Q: An arginine on one of the target's loops sits in an otherwise largely helical site. What protein is this, and what faces it?

A: The target is a DUF222 domain-containing protein from Propionibacteriales, possibly just one domain, and the binder is a two-helix, 67-residue minibinder. All structures are computed, and each effect is judged from the predicted interface, with no laboratory measurement.

Q: Then take this as the target: MTWNTFHHRGEILQTVIETADARRDGALPMQLPGVSETFRDELDLLAALWLKWNARLSGNIERALTSEPLDLEAAVASAWRQTSEQLPGVRMVLDRYVESPSDPEMAAALQRASEKEWARLAAAAGLANDESPAAARAGRQVELKARSAITAAAAEALLANATTDVTTPTVDESDTPSLVDRIKAVLAA

And this as the starting binder, our current lead: MSLEELLELIIETEELLKRLHKQYERMVEDPDGSSSEEAIRKAMKTIDNFQDVKYRLKQKYKEMEEQ

In silico complex, binder last:
């Protein structure tokens, strides 16, 4: 790969990230100029986005662990949350495609990537030191802990939007508290 | 909690996200600037939060199917 080709791929990837951040719908913007010429298919682009996510996550974990925290699991969970705040569009795309992969090859590739990331989370949190299924399960729990505060934040954000009255309330406040309460009950179990 | 109840929650969350996206698109596409930058940021955060909720509900659904 030439320097110009490598630089061009990075520029296209950055445009994808910015578009994902702006749209916030989890869709891969395959229709952007240059994407289909730069990436072979959706899986090639997803792999590039996952690499960007992992690089940012690794840096956040390293910073969190440099302070020698007493609670390694909480520090790793916090680093994961910080990463999701820095790359919100990327997180949404990865979540959407993990949830609904386009074909079995993609499903298998994303599952393998998830298991490797979970094992790394477990290792960083001091819960494992290998890439066994047990390590992946422990790392998945670290990710779930990172996500656990989001339901409360979602309720607060929804109430804040209604209070600010941005032009016309587009969320039914009477239904929303009931929905959030049911969601909390399900995810707490 | 039944799988049917969980599926209903997922559908309701998806419908909420559709409404939130419509609101967000109106805020961003309004060149008059009737929406403040803070209001746009809060709308984005709300979408981010409920996208994560949808993901977690669907993961719970898969777990319950395996039982």
């Amino acid at each position: 790969m030439t320097w110009n080709t490598f630089h061009h791929r990075g520029e296209i990837l950055q445009t994808v990230i910015e578009t994902a951040d702006a749209r916030r719908d989890g869709a891969l913007p395959m229709q952007l100029p240059g994407v289909s010429e730069t990436f072979r298919d959706e899986l090639d682009l997803l792999a590039a986005l996952w690499l960007k996510w992992n690089a940012r996550l690794s840096g956040n974990i390293e910073r969190a662990l440099t302070s020698e925290p007493l609670d390694l699991e909480a520090a790793v969970a916090s680093a994961w949350r910080q990463t999701s705040e820095q790359l919100p569009g990327v997180r949404m795309v990865l979540d959407r495609y993990v949830e609904s992969p386009s074909d079995p090859e993609m499903a298998a590739a994303l599952q393998r990537a998830s298991e490797k990331e979970w094992a790394r989370l477990a290792a960083a949190a001091g819960l494992a030191n290998d890439e066994s299924p047990a390590a992946a399960r422990a790392g998945r729990q670290v990710e779930l802990k990172a996500r656990s505060a989001i339901t409360a934040a979602a309720a607060e954000a929804l109430l804040a939007n209604a209070t600010t009255d941005v032009t016309t309330p587009t969320v039914d406040e009477s239904d929303t508290p009931s929905l959030v309460d049911r969601i909390k009950a399900v995810l707490a179990a | 909690m039944s799988l049917e109840e969980l599926l209903e929650l997922i559908i309701e969350t998806e419908e909420l996200l559709k409404r939130l996206h419509k609101q967000y698109e109106r805020m961003v596409e309004d060149p008059d600037g009737s929406s403040s930058e803070e209001a746009i940021r809060k709308a984005m955060k709300t979408i981010d939060n409920f996208q994560d909720v949808k993901y977690r509900l669907k993961q719970k659904y898969k777990e319950m199917e395996e039982q």

Every replacement is in the binder, and the residues it touches are the target's. In helix 1, E12 packs on L179 and forms a salt bridge with R182. How does E12P affect the bound state?

A: It is predicted to be greatly destabilised, with no reliable pose. Proline removes the charge and probably disrupts the helix.

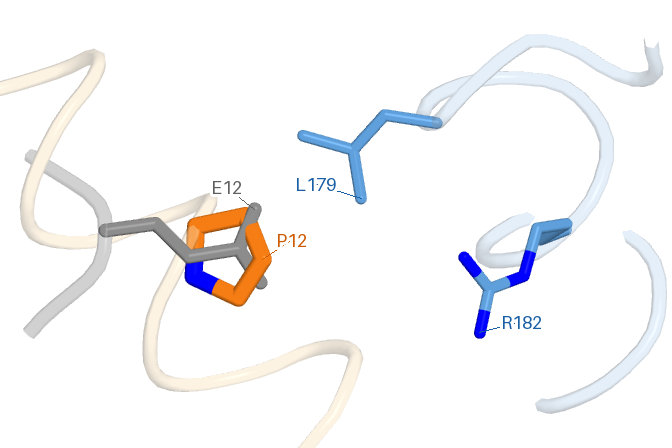
E12P by target L179 and R182, with the old side chain gray, the new orange and the target's residues blue. Only one of the repeated predictions is pictured each time, with dashes for its possible hydrogen bonds; the description keeps to bonds found in a majority of the models.

Q: Does E12Y, at the same spot, give the target a stronger partner?

A: No, a far weaker one in the model, again without a dependable pose. The bulky ring may not fit beside L179 and R182.

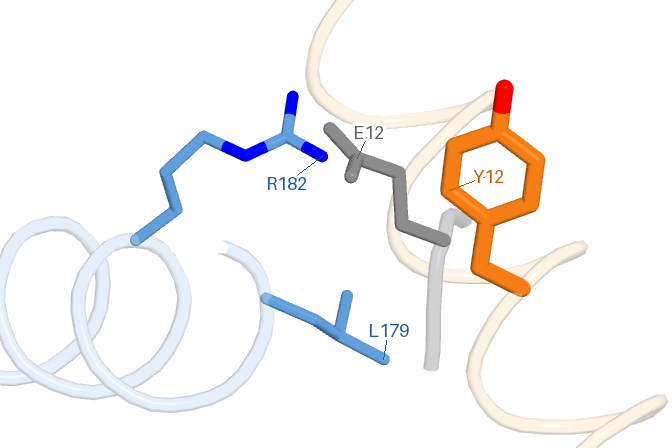
E12Y by target L179 and R182.

Q: In helix 2, D52 pairs with R147 but lies near the like-charged D95, while Y55 packs on both. How does D52A/Y55W affect the favourability of binding?

A: The computed favourability goes up, making this the current lead. The pose shifts: A52 grazes I150, T151 and A154, W55 packs on L144 and R147, and binder V53 gains A155, L158 and L187. Less charge repulsion and a broader ring could both contribute.

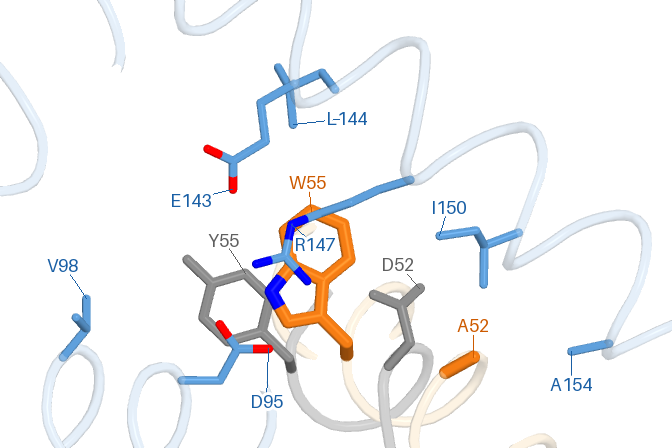
D52A/Y55W by target D95, L144, R147 and I150.

Q: V53 now sits among A154, A155, L158, I183 and L187. What does V53A do to the bound state?

A: It is predicted to be destabilised. Alanine only brushes L158, I183 and L187, probably leaving this hydrophobic pocket underfilled.

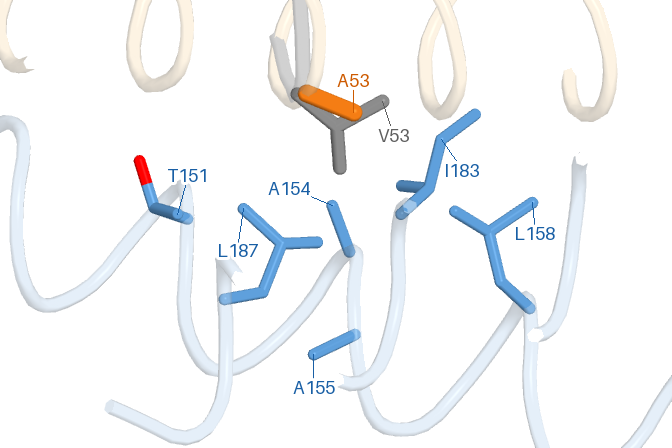
V53A by target L158, I183 and L187.

Q: M1 touches V186, T13 skims L179 and I183, and N49 rests on A154 and L158. Is M1P/T13V/N49D a stronger partner?

A: No, an equivalent one by prediction, so the lead stays. P1 and D49 keep those contacts, and V13 packs against L179 and I183. Binder L16 loses L179 and V53 loses L187, perhaps cancelling any gain.

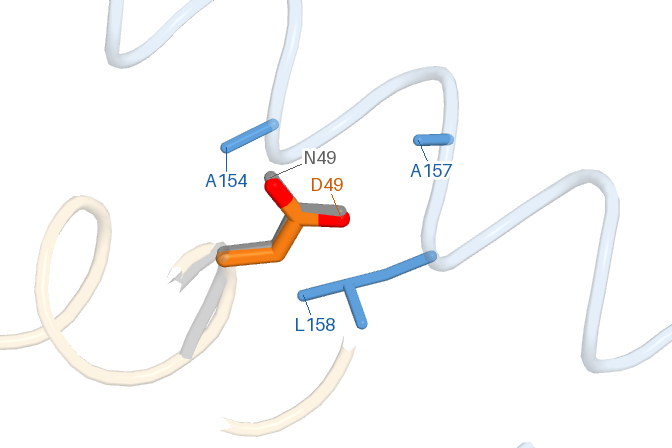
N49D by target A154, A157 and L158.

Q: Besides T13's light contact, F50 packs on L158, V180 and I183, and L57 on V186 and L187. How favourable is binding with T13I/F50P/L57G?

A: Far less so in the model, which finds no trustworthy pose. Proline and glycine probably weaken helix 2 while stripping away hydrophobic contacts, though no single replacement can be blamed.

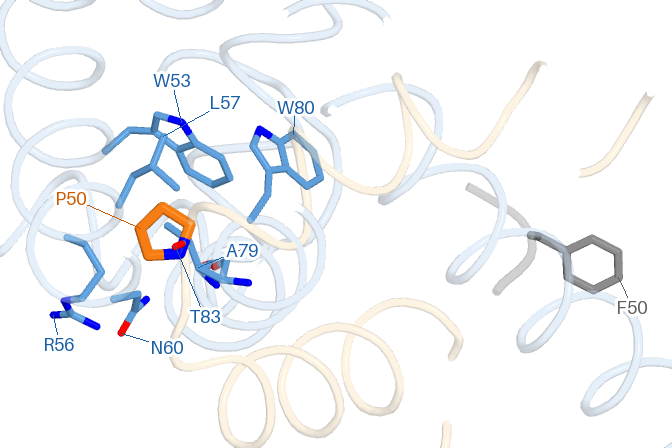
F50P overlaid on the lead's pose, with target W53, R56, L57 and W80.

Q: D48 forms a salt bridge with R24, the target's loop arginine. F50 lies on its hydrophobic patch, and A52 grazes I150, T151 and A154. How does D48E/F50L/A52S affect the bound state?

A: It is predicted to be strongly destabilised. E48 keeps the bridge and S52 the light contacts, but L50 holds only L158, and binder V53 loses L158 and L187. Thinner hydrophobic packing is a plausible cause.

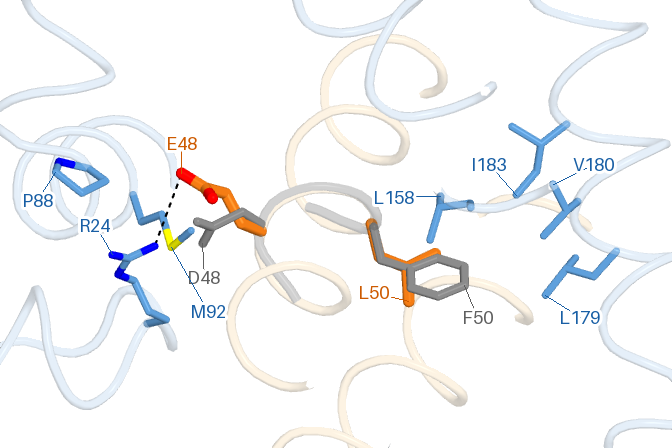
D48E/F50L by target R24, M92, L158 and I183.

Q: E12 still pairs with R182. Does E12N make a stronger partner?

A: No, a comparable one in the model, and the lead stands. N12 just grazes L179, so the bridge seems dispensable. Proline and tyrosine probably suffered more from their shape than from losing the charge.

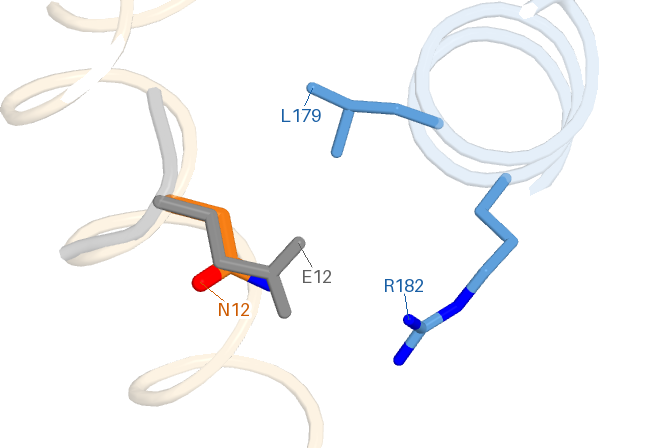
E12N by target L179 and R182.

Q: W55 lies against L144 and R147. How does reverting it, W55Y, affect favourability?

A: It is predicted to go down. Tyrosine packs on D95 and R147 but misses L144. Tryptophan's larger surface apparently suits this spot and supplied at least part of the earlier gain.

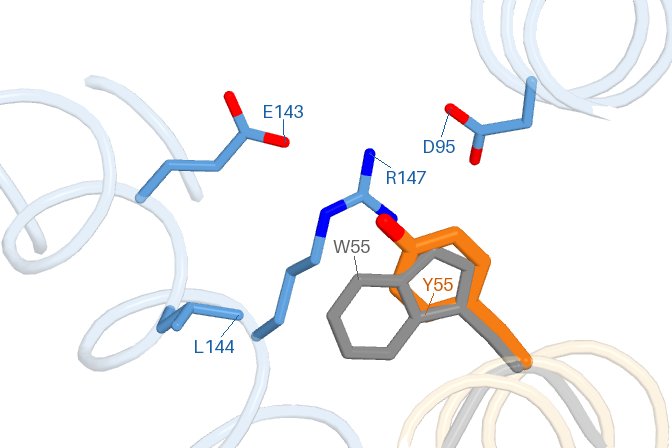
W55Y by target D95, L144 and R147.

Q: L9 packs on R182, I183 and V186, T46 brushes L158 and N161, and R56 lies on T151 and L187. What happens to the bound state with L9E/T46I/R56E?

A: It is heavily destabilised in the model, and the pose changes. E9 has no lasting contact, I46 meets A154 and A155, and E56 pairs with R140. Acids probably suit the original, largely nonpolar surroundings poorly.

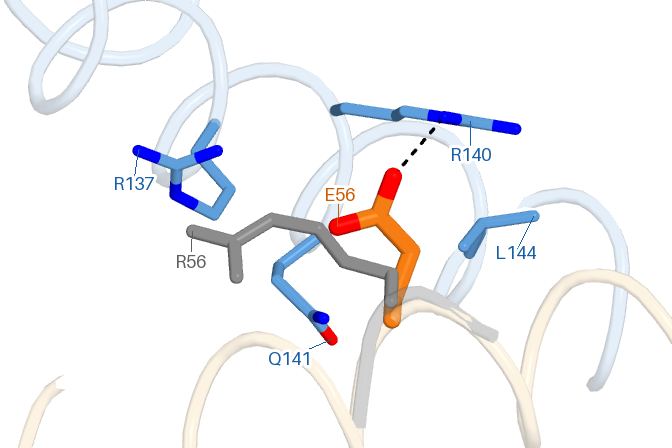
R56E by target R140, Q141 and L144, with the old binder overlaid on the new pose.

Q: D48 pairs with target R24, and Q51 packs on M92. Is D48V/Q51I a stronger partner?

A: No, it is predicted to be much weaker, with no credible pose. The salt bridge becomes impossible, and two beta-branched residues may strain the helix.

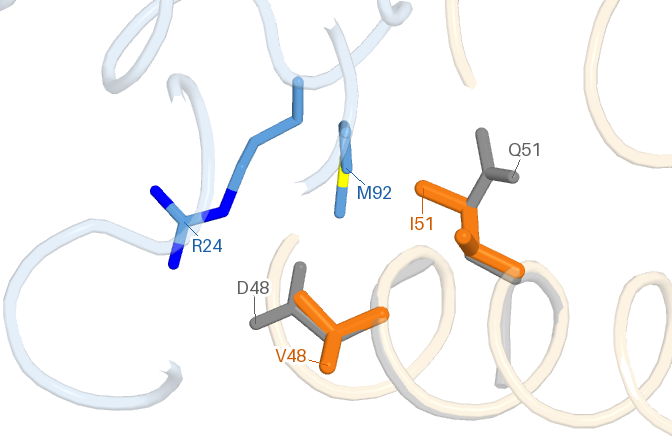
D48V/Q51I overlaid on the lead's pose, by target R24 and M92.

Q: K54 has no persistent contact. How does K54R affect favourability?

A: The computed favourability rises, and this becomes the current lead. R54 forms a salt bridge with E99, probably helped by arginine's longer reach. Binder Q51 also gains a hydrogen bond to target R24's backbone, while helix 1's contacts with that region rearrange.

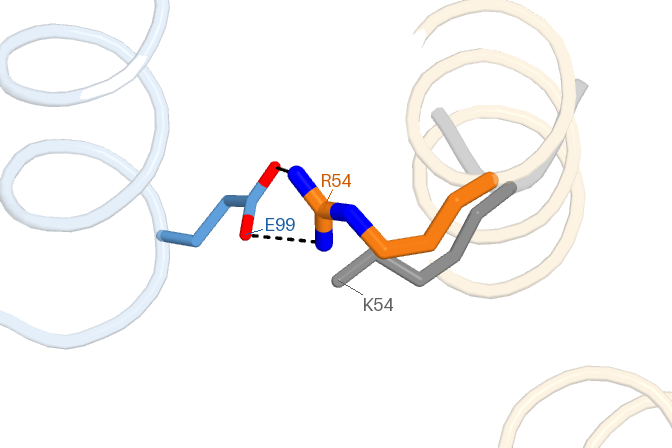
K54R by target E99.

Q: M44 packs on target R24, and N49 on A154 and L158. How does the bound state fare with M44L/N49K?

A: It is predicted to be severely destabilised, leaving no reliable pose. Lysine may crowd the helical surface, or leucine may fit the arginine poorly; the two effects can't be separated.

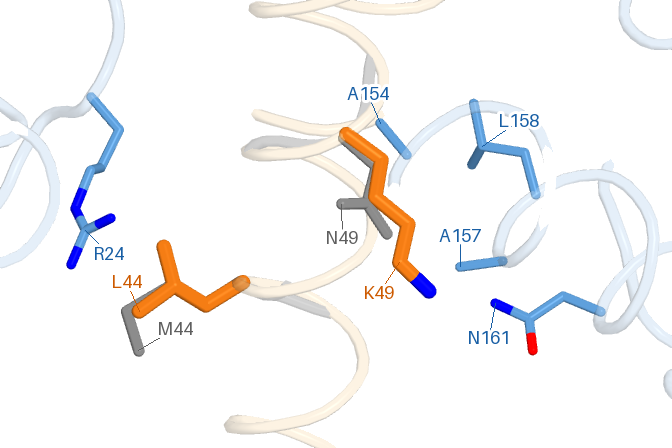
M44L/N49K overlaid on the lead's pose, by target R24, A154 and L158.

Q: F50 covers L158, V180 and I183. Does F50Y give a stronger partner?

A: No, a similar one by prediction, so the lead is unchanged. Y50 keeps L158 and I183, suggesting that an aromatic ring serves here with or without a hydroxyl.

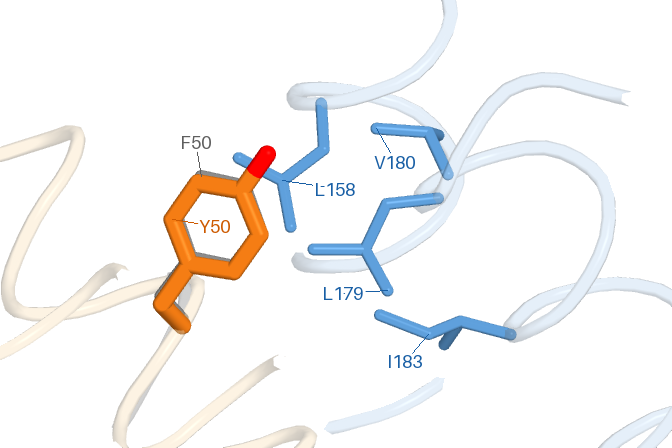
F50Y by target L158, V180 and I183.

Q: E12 pairs with R182, L57 packs on V186 and L187, and K60 on V186. What does E12W/L57V/K60W do to favourability?

A: It falls sharply in the model, and no convincing pose emerges. A large ring at binder position 12 echoes the tyrosine result, although the other replacements may share responsibility.

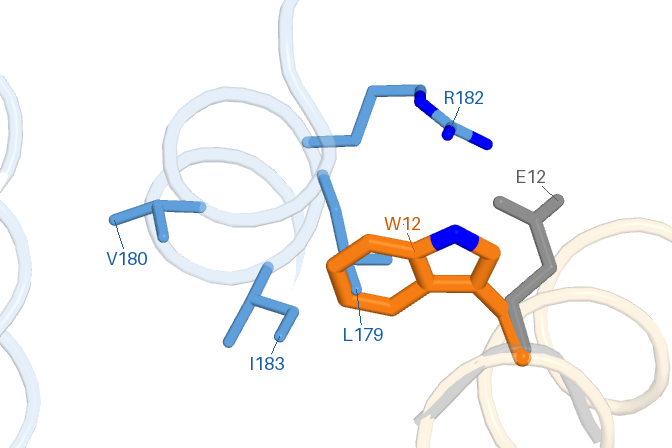
E12W overlaid on the lead's pose, by target L179, R182 and I183.

Q: Binder H21 packs on D25 and hydrogen-bonds to target R23's backbone, Q23 has no regular contact, and Y24 grazes A22. How does H21I/Q23R/Y24K affect the bound state?

A: It is predicted to be stabilised, giving a new current lead. I21 keeps D25, binder R23 reaches P169, and K24 hydrogen-bonds to A22's backbone. The added contacts may secure this end of helix 1, but the credit belongs to the group.

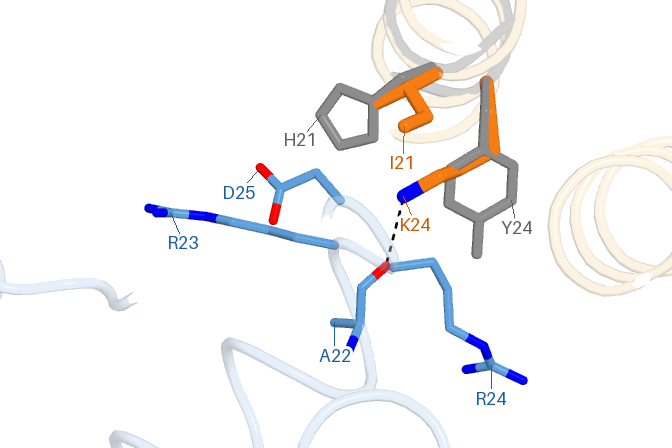
H21I/Y24K by target A22, R23, R24 and D25.

Q: Q51 packs on M92 and hydrogen-bonds to R96 and target R24's backbone, while Q59 skims R140. Is Q51S/Q59E a stronger partner?

A: No, about equal in the model, and it isn't kept. S51 merely brushes M92, but E59 pairs with R140 and binder K58 with E99, possibly offsetting the lost hydrogen bonds.

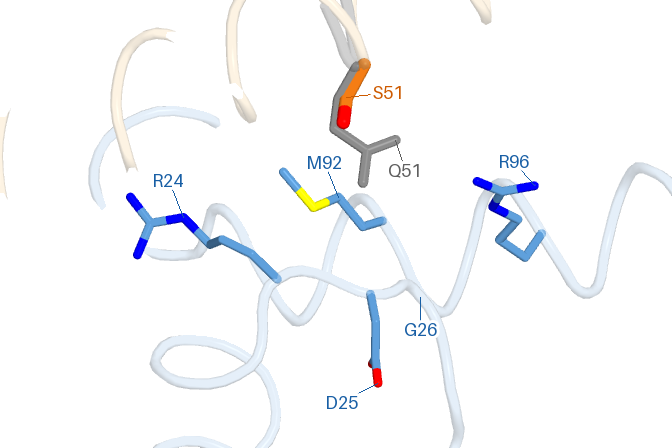
Q51S by target R24, M92 and R96.

Q: E12 pairs with R182, T13 grazes L179 and I183, and R56 packs on T151 and L187. How does E12D/T13V/R56T affect favourability?

A: It is predicted to be essentially unaffected, so the lead stays. D12 keeps the bridge, V13 packs on L179 and I183, and T56 hydrogen-bonds to T151. Binder F50 and V53 lose some packing, which may balance the gains.

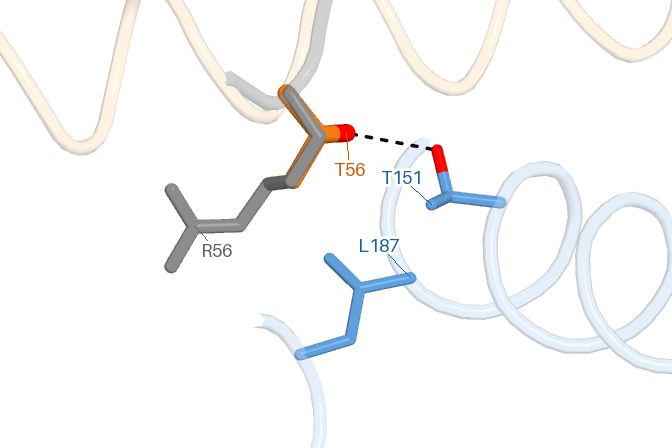
R56T by target T151 and L187.

Q: Which design is best overall?

A: The one carrying H21I/Q23R/Y24K/D52A/K54R/Y55W, predicted to bind far better than the start, with a confidently modelled interface: MSLEELLELIIETEELLKRLIKRKERMVEDPDGSSSEEAIRKAMKTIDNFQAVRWRLKQKYKEMEEQ

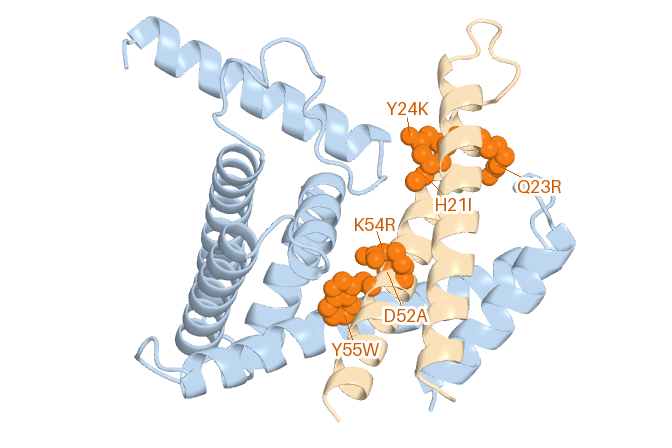
The final complex, target pale blue and binder pale orange, with changed side chains as orange spheres.

Q: What does this target want from a binder?

A: The predictions favour a hydrophobic centre, with binder L9, F50, V53 and L57 covering the target surface around L158, I183, V186 and L187. Valine beats alanine at 53, and either phenylalanine or tyrosine serves at 50. Around that centre, they favour tryptophan at 55 against target R147, arginine at 54 for target E99, and probably an acid at 48 for target R24. Alanine at 52 and the I21/R23/K24 trio are supported only in combination.

Binder position 12 tolerates modest polar side chains, but the predictions argue against proline or bulky rings there. Less certainly, since these came in groups, they discourage helix breakers and smaller side chains in the hydrophobic centre, acids at 9 and 56, and lysine at 49.